# Mutations of a nanobody against ribosomal protein L12

The target was the 60S ribosomal protein L12 from Panagrolaimomorpha, a component of the large ribosomal subunit. The binder was a nanobody.

Target: MQPKELPKIIYLRCVGGELAAPAILARKVGVHGLSPKQISADLAVATQDWKGQTVTCKLTIQNKVAKVEVVPSASNLLLKELNLSPNDLKKIKNVRQKGNLQFDQVIDVARQMRSRSMAKKLEGTVKEILGTAQHIGFTVNGQTPHDICDQINTGELKVPEE

Starting design: QVQLVESGGGLVQAGGSLRLSCAASGAALSDFTMTWFRQAPGKEREFVAAVARTGDFTTYLPSVKGRFTISRDNAKNTVYLQMSSLKPEDTAVYYCGGLKWEGGGVTILDRYWGQGTQVTVSS

Here is the predicted structure of the unmutated complex.
């Protein structure tokens, strides 16, 4: 019998801070020898900073113990930059501007997303984040994300290489 | 290194109140999501409450919601559990726990526990 086992990785979608019913988790975690009740608590605790938002959690399972990491989406990160929740967005009736980001905040989110981006350079990842901001209805430096992308393409607005 | 010490447990009659405290040393609690868990004899450790690093968000076990309040005082490096309307089924050892956040948008959890404080609720 081998003394060590390789870690197993699973991903679960959850609502931040919500204590999910163990039955919902049973098939996904029970096969790995994990207690669904304990994992539900672990997920709720791990996602407190993301309460009310759908987030992905990465479970690294070894020796029937799970380590939980939160893997926020680009939209989760953009909302956090503005201290907004999805409920806050529902309250805003002005569809033309639901919030305004500084360009440095977009860059910061792009850096956090860099390892999960297919883009070759940070600039490509920044454009992906601008697309997310456009979809949500945010402006960047008081402008549409589309206009910011155009300024990047013309060289008017510079993106750091890293 | 990081040490969590619970206090405030004891014997109380049903319907009564207790305030548990969890004092931390070796790290600032502002970096931690703080929790209370409890364990009755012969049962698994059960989640009771959690509070986010900033104090803005809380989560409670459904059976204690409305009766228990978790709070934090980062200046005193302390977390509290105010328990009211106590019932015999709340009898357990109560543990303070902490999860430290690391990395930008990706969080790696380090879990810390105290030694626990006994709460006994008589009928």
């Amino acid at each position: 019998m081998q003394p060590k086992e390789l870690p197993k990785i699973i991903y679960l979608r959850c609502v931040g801070g919500e204590l999910a019913a163990p039955a919902i988790l049973a098939r996904k975690v029970g096969v790995h020898g994990l207690s669904p009740k304990q994992i539900s608590a672990d997920l709720a605790v791990a996602t407190q900073d993301w309460k009310g938002q759908t987030v992905t959690c990465k479970l690294t399972i070894q020796n029937k113990v799970a380590k939980v990491e939160v893997v926020p989406s680009a939209s989760n990160l953009l909302l956090k930059e503005l201290n907004l929740s999805p409920n806050d967005l529902k309250k805003i009736k002005n569809v033309r501007q639901k919030g305004n980001l500084q360009f440095d905040q977009v860059i910061d989110v792009a850096r956090q997303m860099r390892s999960r981006s297919m883009a070759k350079k940070l600039e490509g990842t920044v454009k992906e984040i601008l697309g997310t901001a456009q979809h949500i209805g945010f402006t960047v430096n008081g402008q549409t994300p589309h206009d910011i992308c155009d300024q990047i393409n013309t060289g008017e607005l510079k993106v750091p290489e890293e | 290194q990081v040490q969590l010490v619970e206090s405030g447990g004891g014997l109380v009659q049903a319907g009564g109140s207790l305030r548990l405290s969890c004092a931390a040393s070796g790290a600032a609690l502002s970096d931690f999501t703080m929790t209370w868990f409890r364990q009755a004899p012969g049962k698994e450790r059960e989640f009771v409450a959690a509070v986010a690093r900033t104090g803005d968000f809380t989560t409670y076990l459904p059976s204690v919601k409305g009766r228990f309040t978790i709070s934090r005082d980062n200046a005193k490096n302390t977390v509290y559990l105010q328990m009211s309307s106590l019932k015999p089924e709340d009898t357990a050892v109560y543990y303070c726990g902490g999860l430290k956040w690391e990395g930008g948008g990706v969080t790696i959890l380090d879990r810390y526990w105290g030694q626990g404080t006994q709460v006994t609720v008589s009928s």

Every structure and effect below was computed, not measured: each verdict rests on how a structure prediction model scored the interface.

In the starting model, the nanobody sat on a target helix running from A41 to Q48, and on the loop and strand beside it. Framework residues F37 and F47 packed around target A41 and V45, while E46 formed a salt bridge with target K37. In CDR2, R53 paired with target D49 and T59 hydrogen-bonded near target G17. In CDR3, L99 and L109 covered hydrophobic helix residues, and R111 formed a salt bridge with target D42.

## R53->Y

R53, in CDR2, formed a salt bridge with target D49, although its positive charge also lay near that of target K80. The mutation put a neutral aromatic ring there.

The interaction between the target and the R53->Y variant was predicted to suffer severely. The model settled on no reliable placement, so new contacts could not be read. Loss of the charge pairing with D49 is a likely reason.

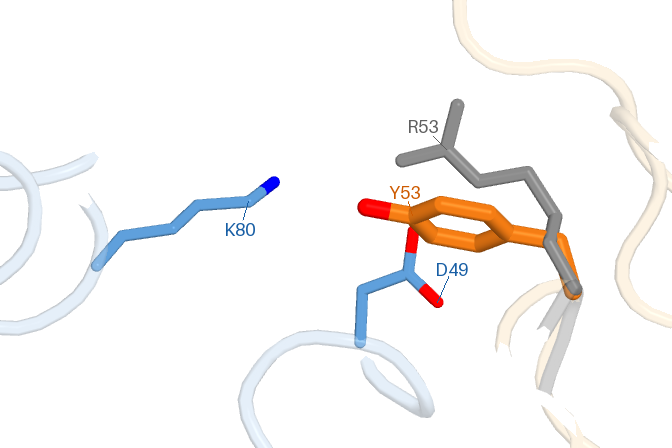
R53->Y laid onto the earlier design's pose, near target D49 and K80 (old side chain gray, new one orange, target residues blue). These views use one predicted model apiece and draw its polar contacts as dashes; some don't hold up in repeat predictions, and the text doesn't count them.

## A50->G, T58->V and L109->F

Three mutations were examined together on the unchanged starting design. In CDR2, A50 packed on target Q48, and the backbone of T58 hydrogen-bonded to target K51. In CDR3, L109 packed on target A46 and V68.

Binding to the target was predicted to be greatly diminished by the combination. Again no dependable pose emerged, and the contacts cannot show which mutation was responsible.

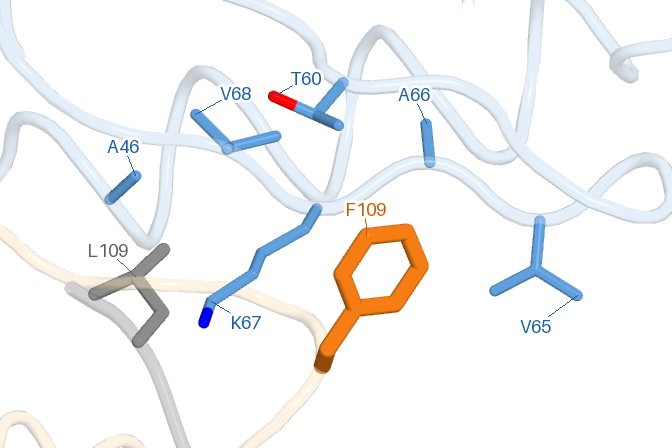
L109->F laid onto the earlier design's pose, with target A46, K67 and V68 among the residues drawn.

## R53->F

Phenylalanine differs from the tyrosine tried earlier only in lacking the hydroxyl group. It too replaced the arginine that paired with target D49.

Affinity for the target after R53->F was predicted to be greatly reduced, with the binder's placement left uncertain. As with tyrosine, a ring probably could not replace the positive charge facing D49.

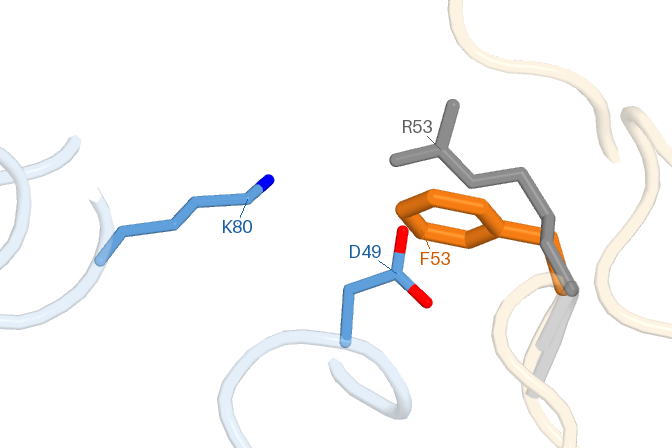
R53->F laid onto the earlier design's pose, near target D49 and K80.

## R53->E

This mutation reversed the charge at position 53. Glutamate might have attracted target K80, but it also faced target D49, the arginine's former partner.

The interaction between the target and the R53->E variant was predicted to suffer severely, and no trustworthy interface was modelled. Repulsion from D49 probably outweighed any attraction to K80.

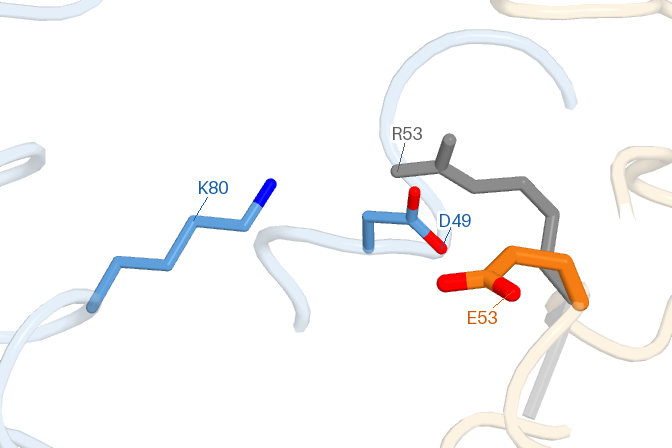
R53->E laid onto the earlier design's pose, near target D49 and K80.

## T107->I

T107, in CDR3, only grazed the target strand at V68, E69 and V70. Isoleucine offered a similarly branched but wholly hydrophobic side chain.

Binding to the target was predicted to be diminished by T107->I. The new side chain did pack on target V70, so the contacts do not explain the loss.

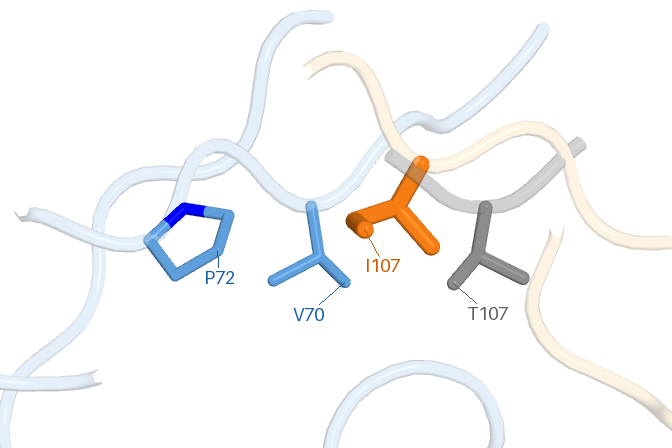
T107->I beside target V70 and P72.

## R53->Q, F57->E and I108->Y

The starting design, still the working design, next received three mutations. R53 held its salt bridge with target D49, F57 in CDR2 packed on target K51, and I108 in CDR3 lightly touched target K67 and E69.

Affinity for the target after this combination was predicted to be greatly reduced, without a reliable pose. Glutamine cannot supply arginine's charge, which may have contributed, but the three effects cannot be separated.

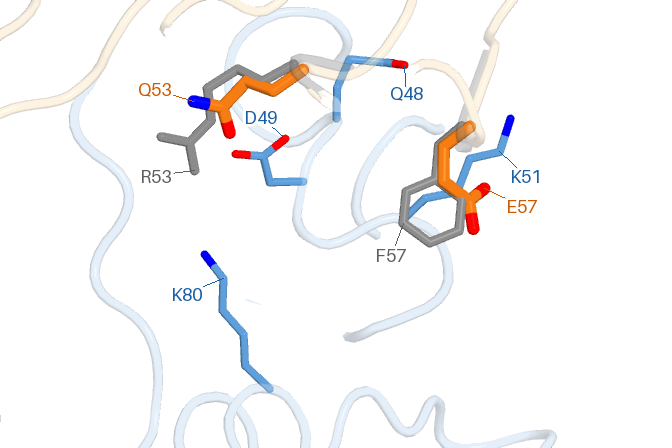
F57->E and R53->Q laid onto the earlier design's pose, near target Q48, D49, K51 and K80.

## R53->G, T59->I and L109->F

Here glycine removed the R53 side chain altogether. T59, in CDR2, had hydrogen-bonded to the backbone of target G17 and to target Q48 and K51; isoleucine could not. L109 again became phenylalanine.

The interaction between the target and this variant was predicted to suffer, though less drastically than with the single mutations of R53. G53 made no steady contact, I59 packed on target E18 and L19, and F109 packed on target D42, A46 and V68. Lost polar pairing at positions 53 and 59 may have outweighed the added hydrophobic contact, but the shares remain unknown.

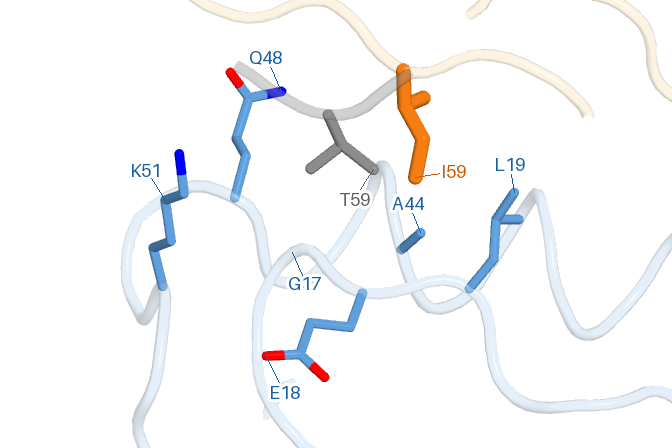
T59->I near target G17, E18, L19, A44, Q48 and K51.

## T59->G

This mutation isolated position 59, removing the side chain that hydrogen-bonded to the backbone of target G17 and to target Q48 and K51.

Binding to the target was predicted to be greatly diminished by T59->G, and the pose became unreliable. Glycine has no side chain with which to make those hydrogen bonds, a plausible cause.

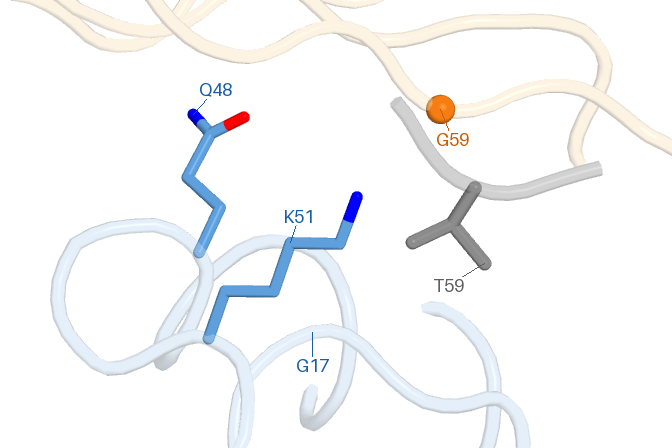
T59->G near target G17, Q48 and K51.

## R53->D

Aspartate placed a shorter acidic side chain where R53 had paired with target D49.

Affinity for the target after R53->D was predicted to be greatly reduced, again with no settled pose. The likely reason is the one inferred for glutamate: two negative charges facing each other.

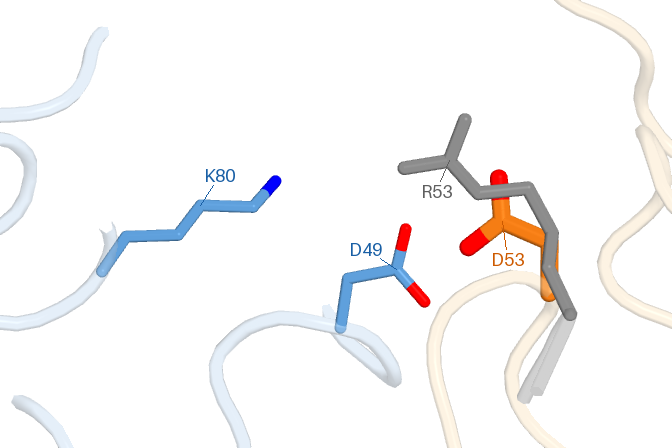
R53->D laid onto the earlier design's pose, near target D49 and K80.

## F57->N

F57 packed on target K51 at the edge of CDR2. Asparagine is smaller and polar.

The interaction between the target and the F57->N variant was predicted to benefit, and this became the working design. N57 still packed on K51. A polar side chain may simply suit this polar neighborhood better than an exposed ring.

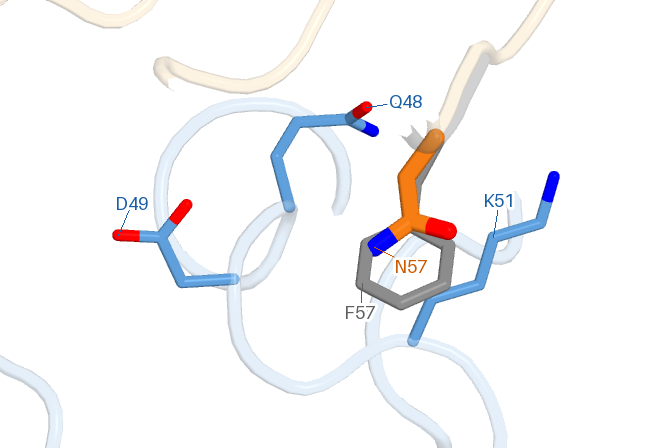
F57->N near target Q48, D49 and K51.

## M34->A

M34, in CDR1, made no steady contact with the target. Alanine shortened it.

Binding to the target was predicted to be essentially unaffected by M34->A, and the F57->N design was retained. A34 also made no steady contact, consistent with a position that contributes little directly.

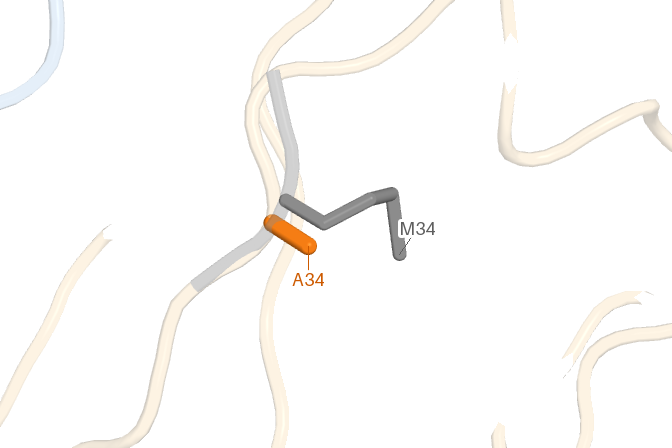
M34->A, with no target residue close enough to be drawn.

## L99->V

L99, in CDR3, packed on target V45. Valine kept the hydrophobic character with slightly less bulk.

Affinity for the target after L99->V was predicted to be about the same, so the working design stayed in place. V99 still packed on V45, which probably explains the tolerance, although W101 lost its packing on target A46.

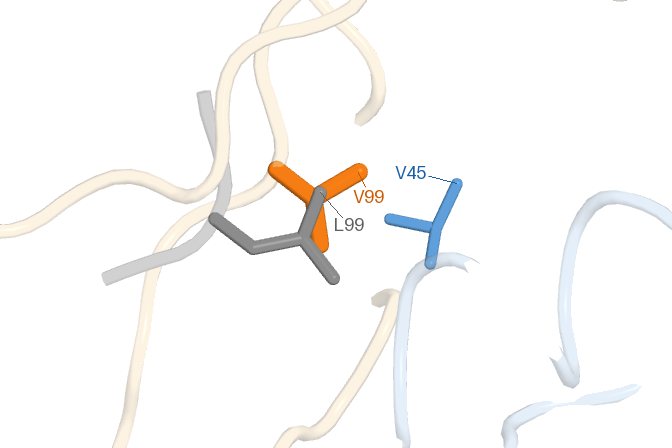
L99->V beside target V45.

## L99->I, I108->L and R111->Y

These three CDR3 mutations were made together. L99 packed on target V45, I108 brushed past target A46, K67 and V68, and R111 held a salt bridge with target D42.

The interaction between the target and this variant was predicted to benefit, and all three mutations were carried forward. I99 kept its packing on V45, L108 packed on target K67 and E69, and Y111 hydrogen-bonded to D42 while packing on V45. The unchanged L109 also gained contacts with target D42, A46 and V68. Better hydrophobic coverage may have helped, but no single mutation can be credited.

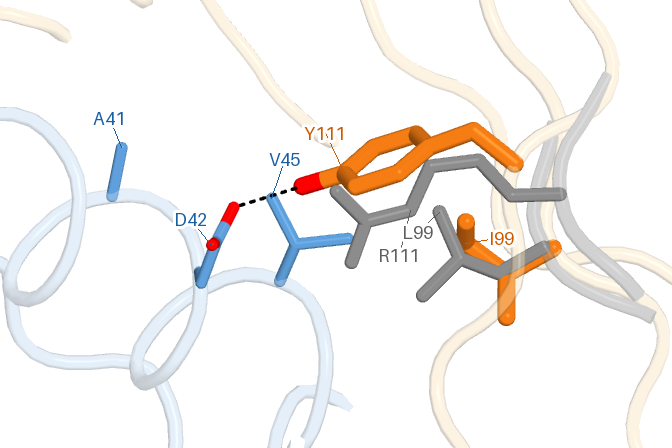
R111->Y and L99->I near target A41, D42 and V45.

## V106->T

V106, in CDR3, packed on target R116. Threonine kept a branched shape but added a hydroxyl group.

Binding to the target was predicted to be nearly unaffected by V106->T, and the working design did not change. T106 packed on target V71 instead. The similar size of the two side chains may explain the tolerance.

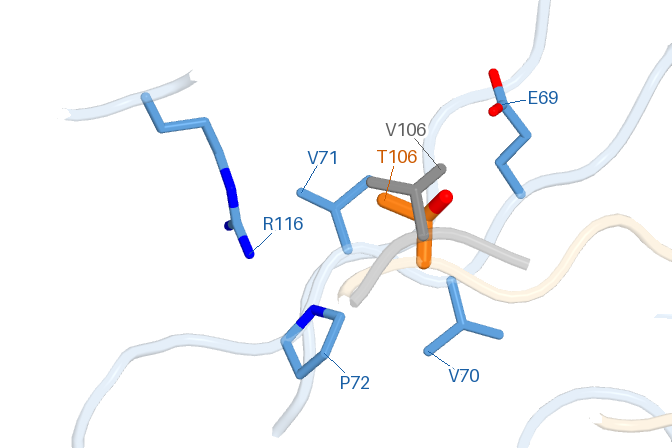
V106->T near target E69, V70, V71, P72 and R116.

## Y111->F

Y111, newly introduced, hydrogen-bonded to target D42 and packed on target V45. Phenylalanine kept the ring but removed the hydroxyl group.

Affinity for the target after Y111->F was predicted to be reduced. F111 still packed on D42 and V45, so loss of the hydrogen bond is the likeliest reason, though L109 also lost its packing on D42.

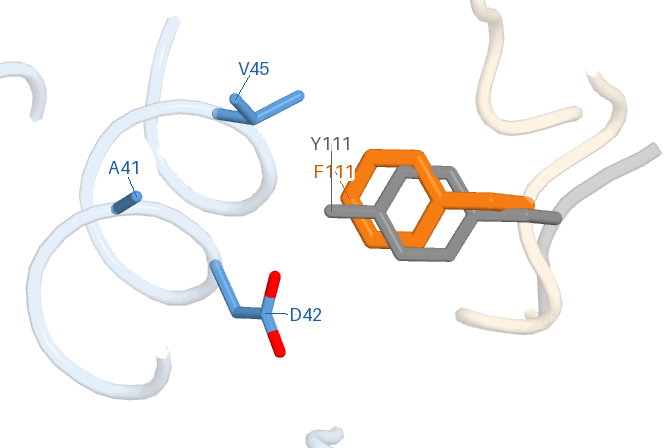
Y111->F near target A41, D42 and V45.

## Y111->D

Aspartate replaced the same tyrosine with a small, negatively charged side chain facing target D42.

The interaction between the target and the Y111->D variant was predicted to suffer severely, with no reliable pose. Like charges at D42 probably contributed, as did loss of the aromatic ring.

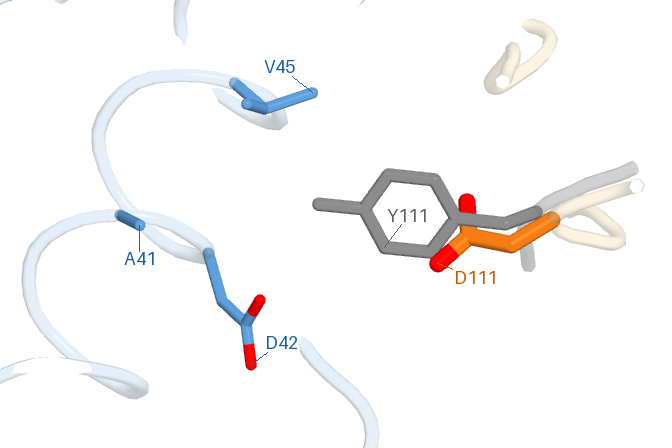
Y111->D near target A41, D42 and V45.

## D110->H

D110, beside Y111 in CDR3, made no steady contact with the target. Histidine removed its negative charge and added a ring.

Binding to the target was predicted to be enhanced by D110->H, which entered the working design. H110 also made no steady contact. Y111 gained packing on target D42, but R53 came close to target K80 and E46 lost its packing on target K37. These mixed changes do not explain the gain.

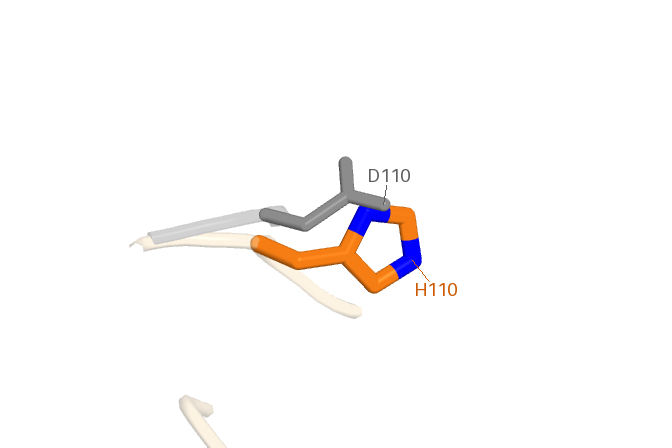
D110->H, with no target residue close enough to be drawn.

## I99->W

I99 packed on target V45. Tryptophan was also hydrophobic, but much larger.

Affinity for the target after I99->W was predicted to be greatly reduced, and the pose was lost. The extra bulk probably did not fit where valine, leucine and isoleucine had.

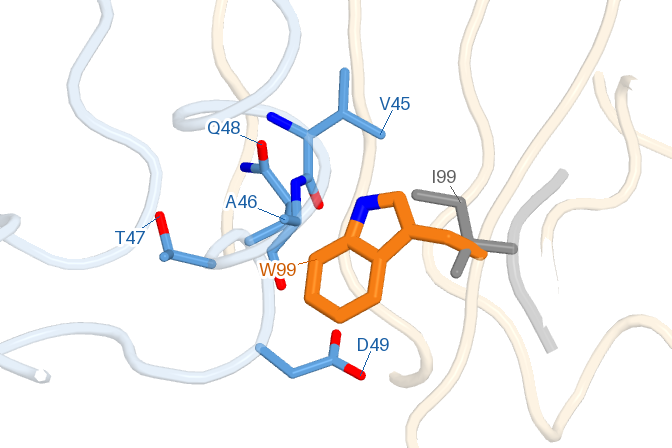
I99->W laid onto the earlier design's pose, near target V45, A46, Q48 and D49.

## The final design

The D110->H design remained the best. It combined F57->N, L99->I, I108->L, D110->H and R111->Y, and was predicted to be far better than the starting design.

Final design: QVQLVESGGGLVQAGGSLRLSCAASGAALSDFTMTWFRQAPGKEREFVAAVARTGDNTTYLPSVKGRFTISRDNAKNTVYLQMSSLKPEDTAVYYCGGIKWEGGGVTLLHYYWGQGTQVTVSS

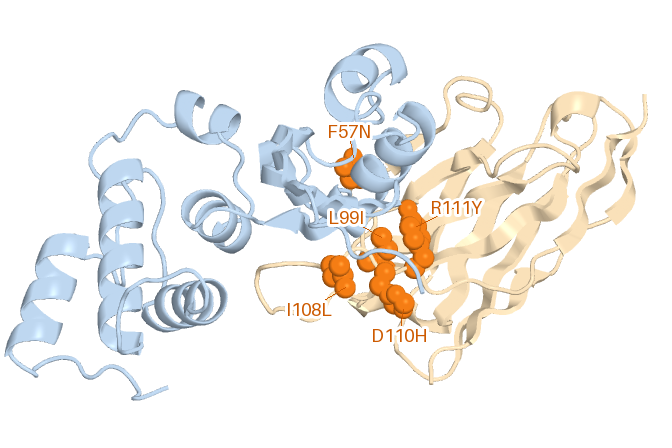
The whole final complex, with the target pale blue, the binder pale orange and the side chains that differ from the start shown as orange spheres.

## What this target wants from a binder

The predictions favored a binder that covers the hydrophobic face of the target helix while matching the charged and polar groups around it. At position 53, arginine suited target D49: aromatic and acidic replacements all failed badly alone, and glutamine and glycine appeared only in losing combinations. Position 59 needed a side chain able to hydrogen-bond near target G17 and Q48, as threonine did. At position 57, asparagine was preferred to phenylalanine; glutamate was never tested alone.

Position 99 called for a mid-sized aliphatic side chain against target V45, and tryptophan should be avoided. At position 111, tyrosine offered both a ring and a hydrogen bond to target D42; phenylalanine was weaker in prediction, and aspartate much worse. Arginine also paired with D42 in the starting design, but its exchange for tyrosine was never isolated. Leucine at 108 likewise arrived in a group, so its own value is uncertain, as is the effect of phenylalanine at 109.

Threonine was preferred to isoleucine at 107, and histidine to aspartate at 110, for reasons the contacts leave open. Positions 34 and 106 tolerated the one change tried at each. Overall, the predictions advise against placing acidic groups opposite D42 or D49, or giving up the polar contacts that anchor CDR2.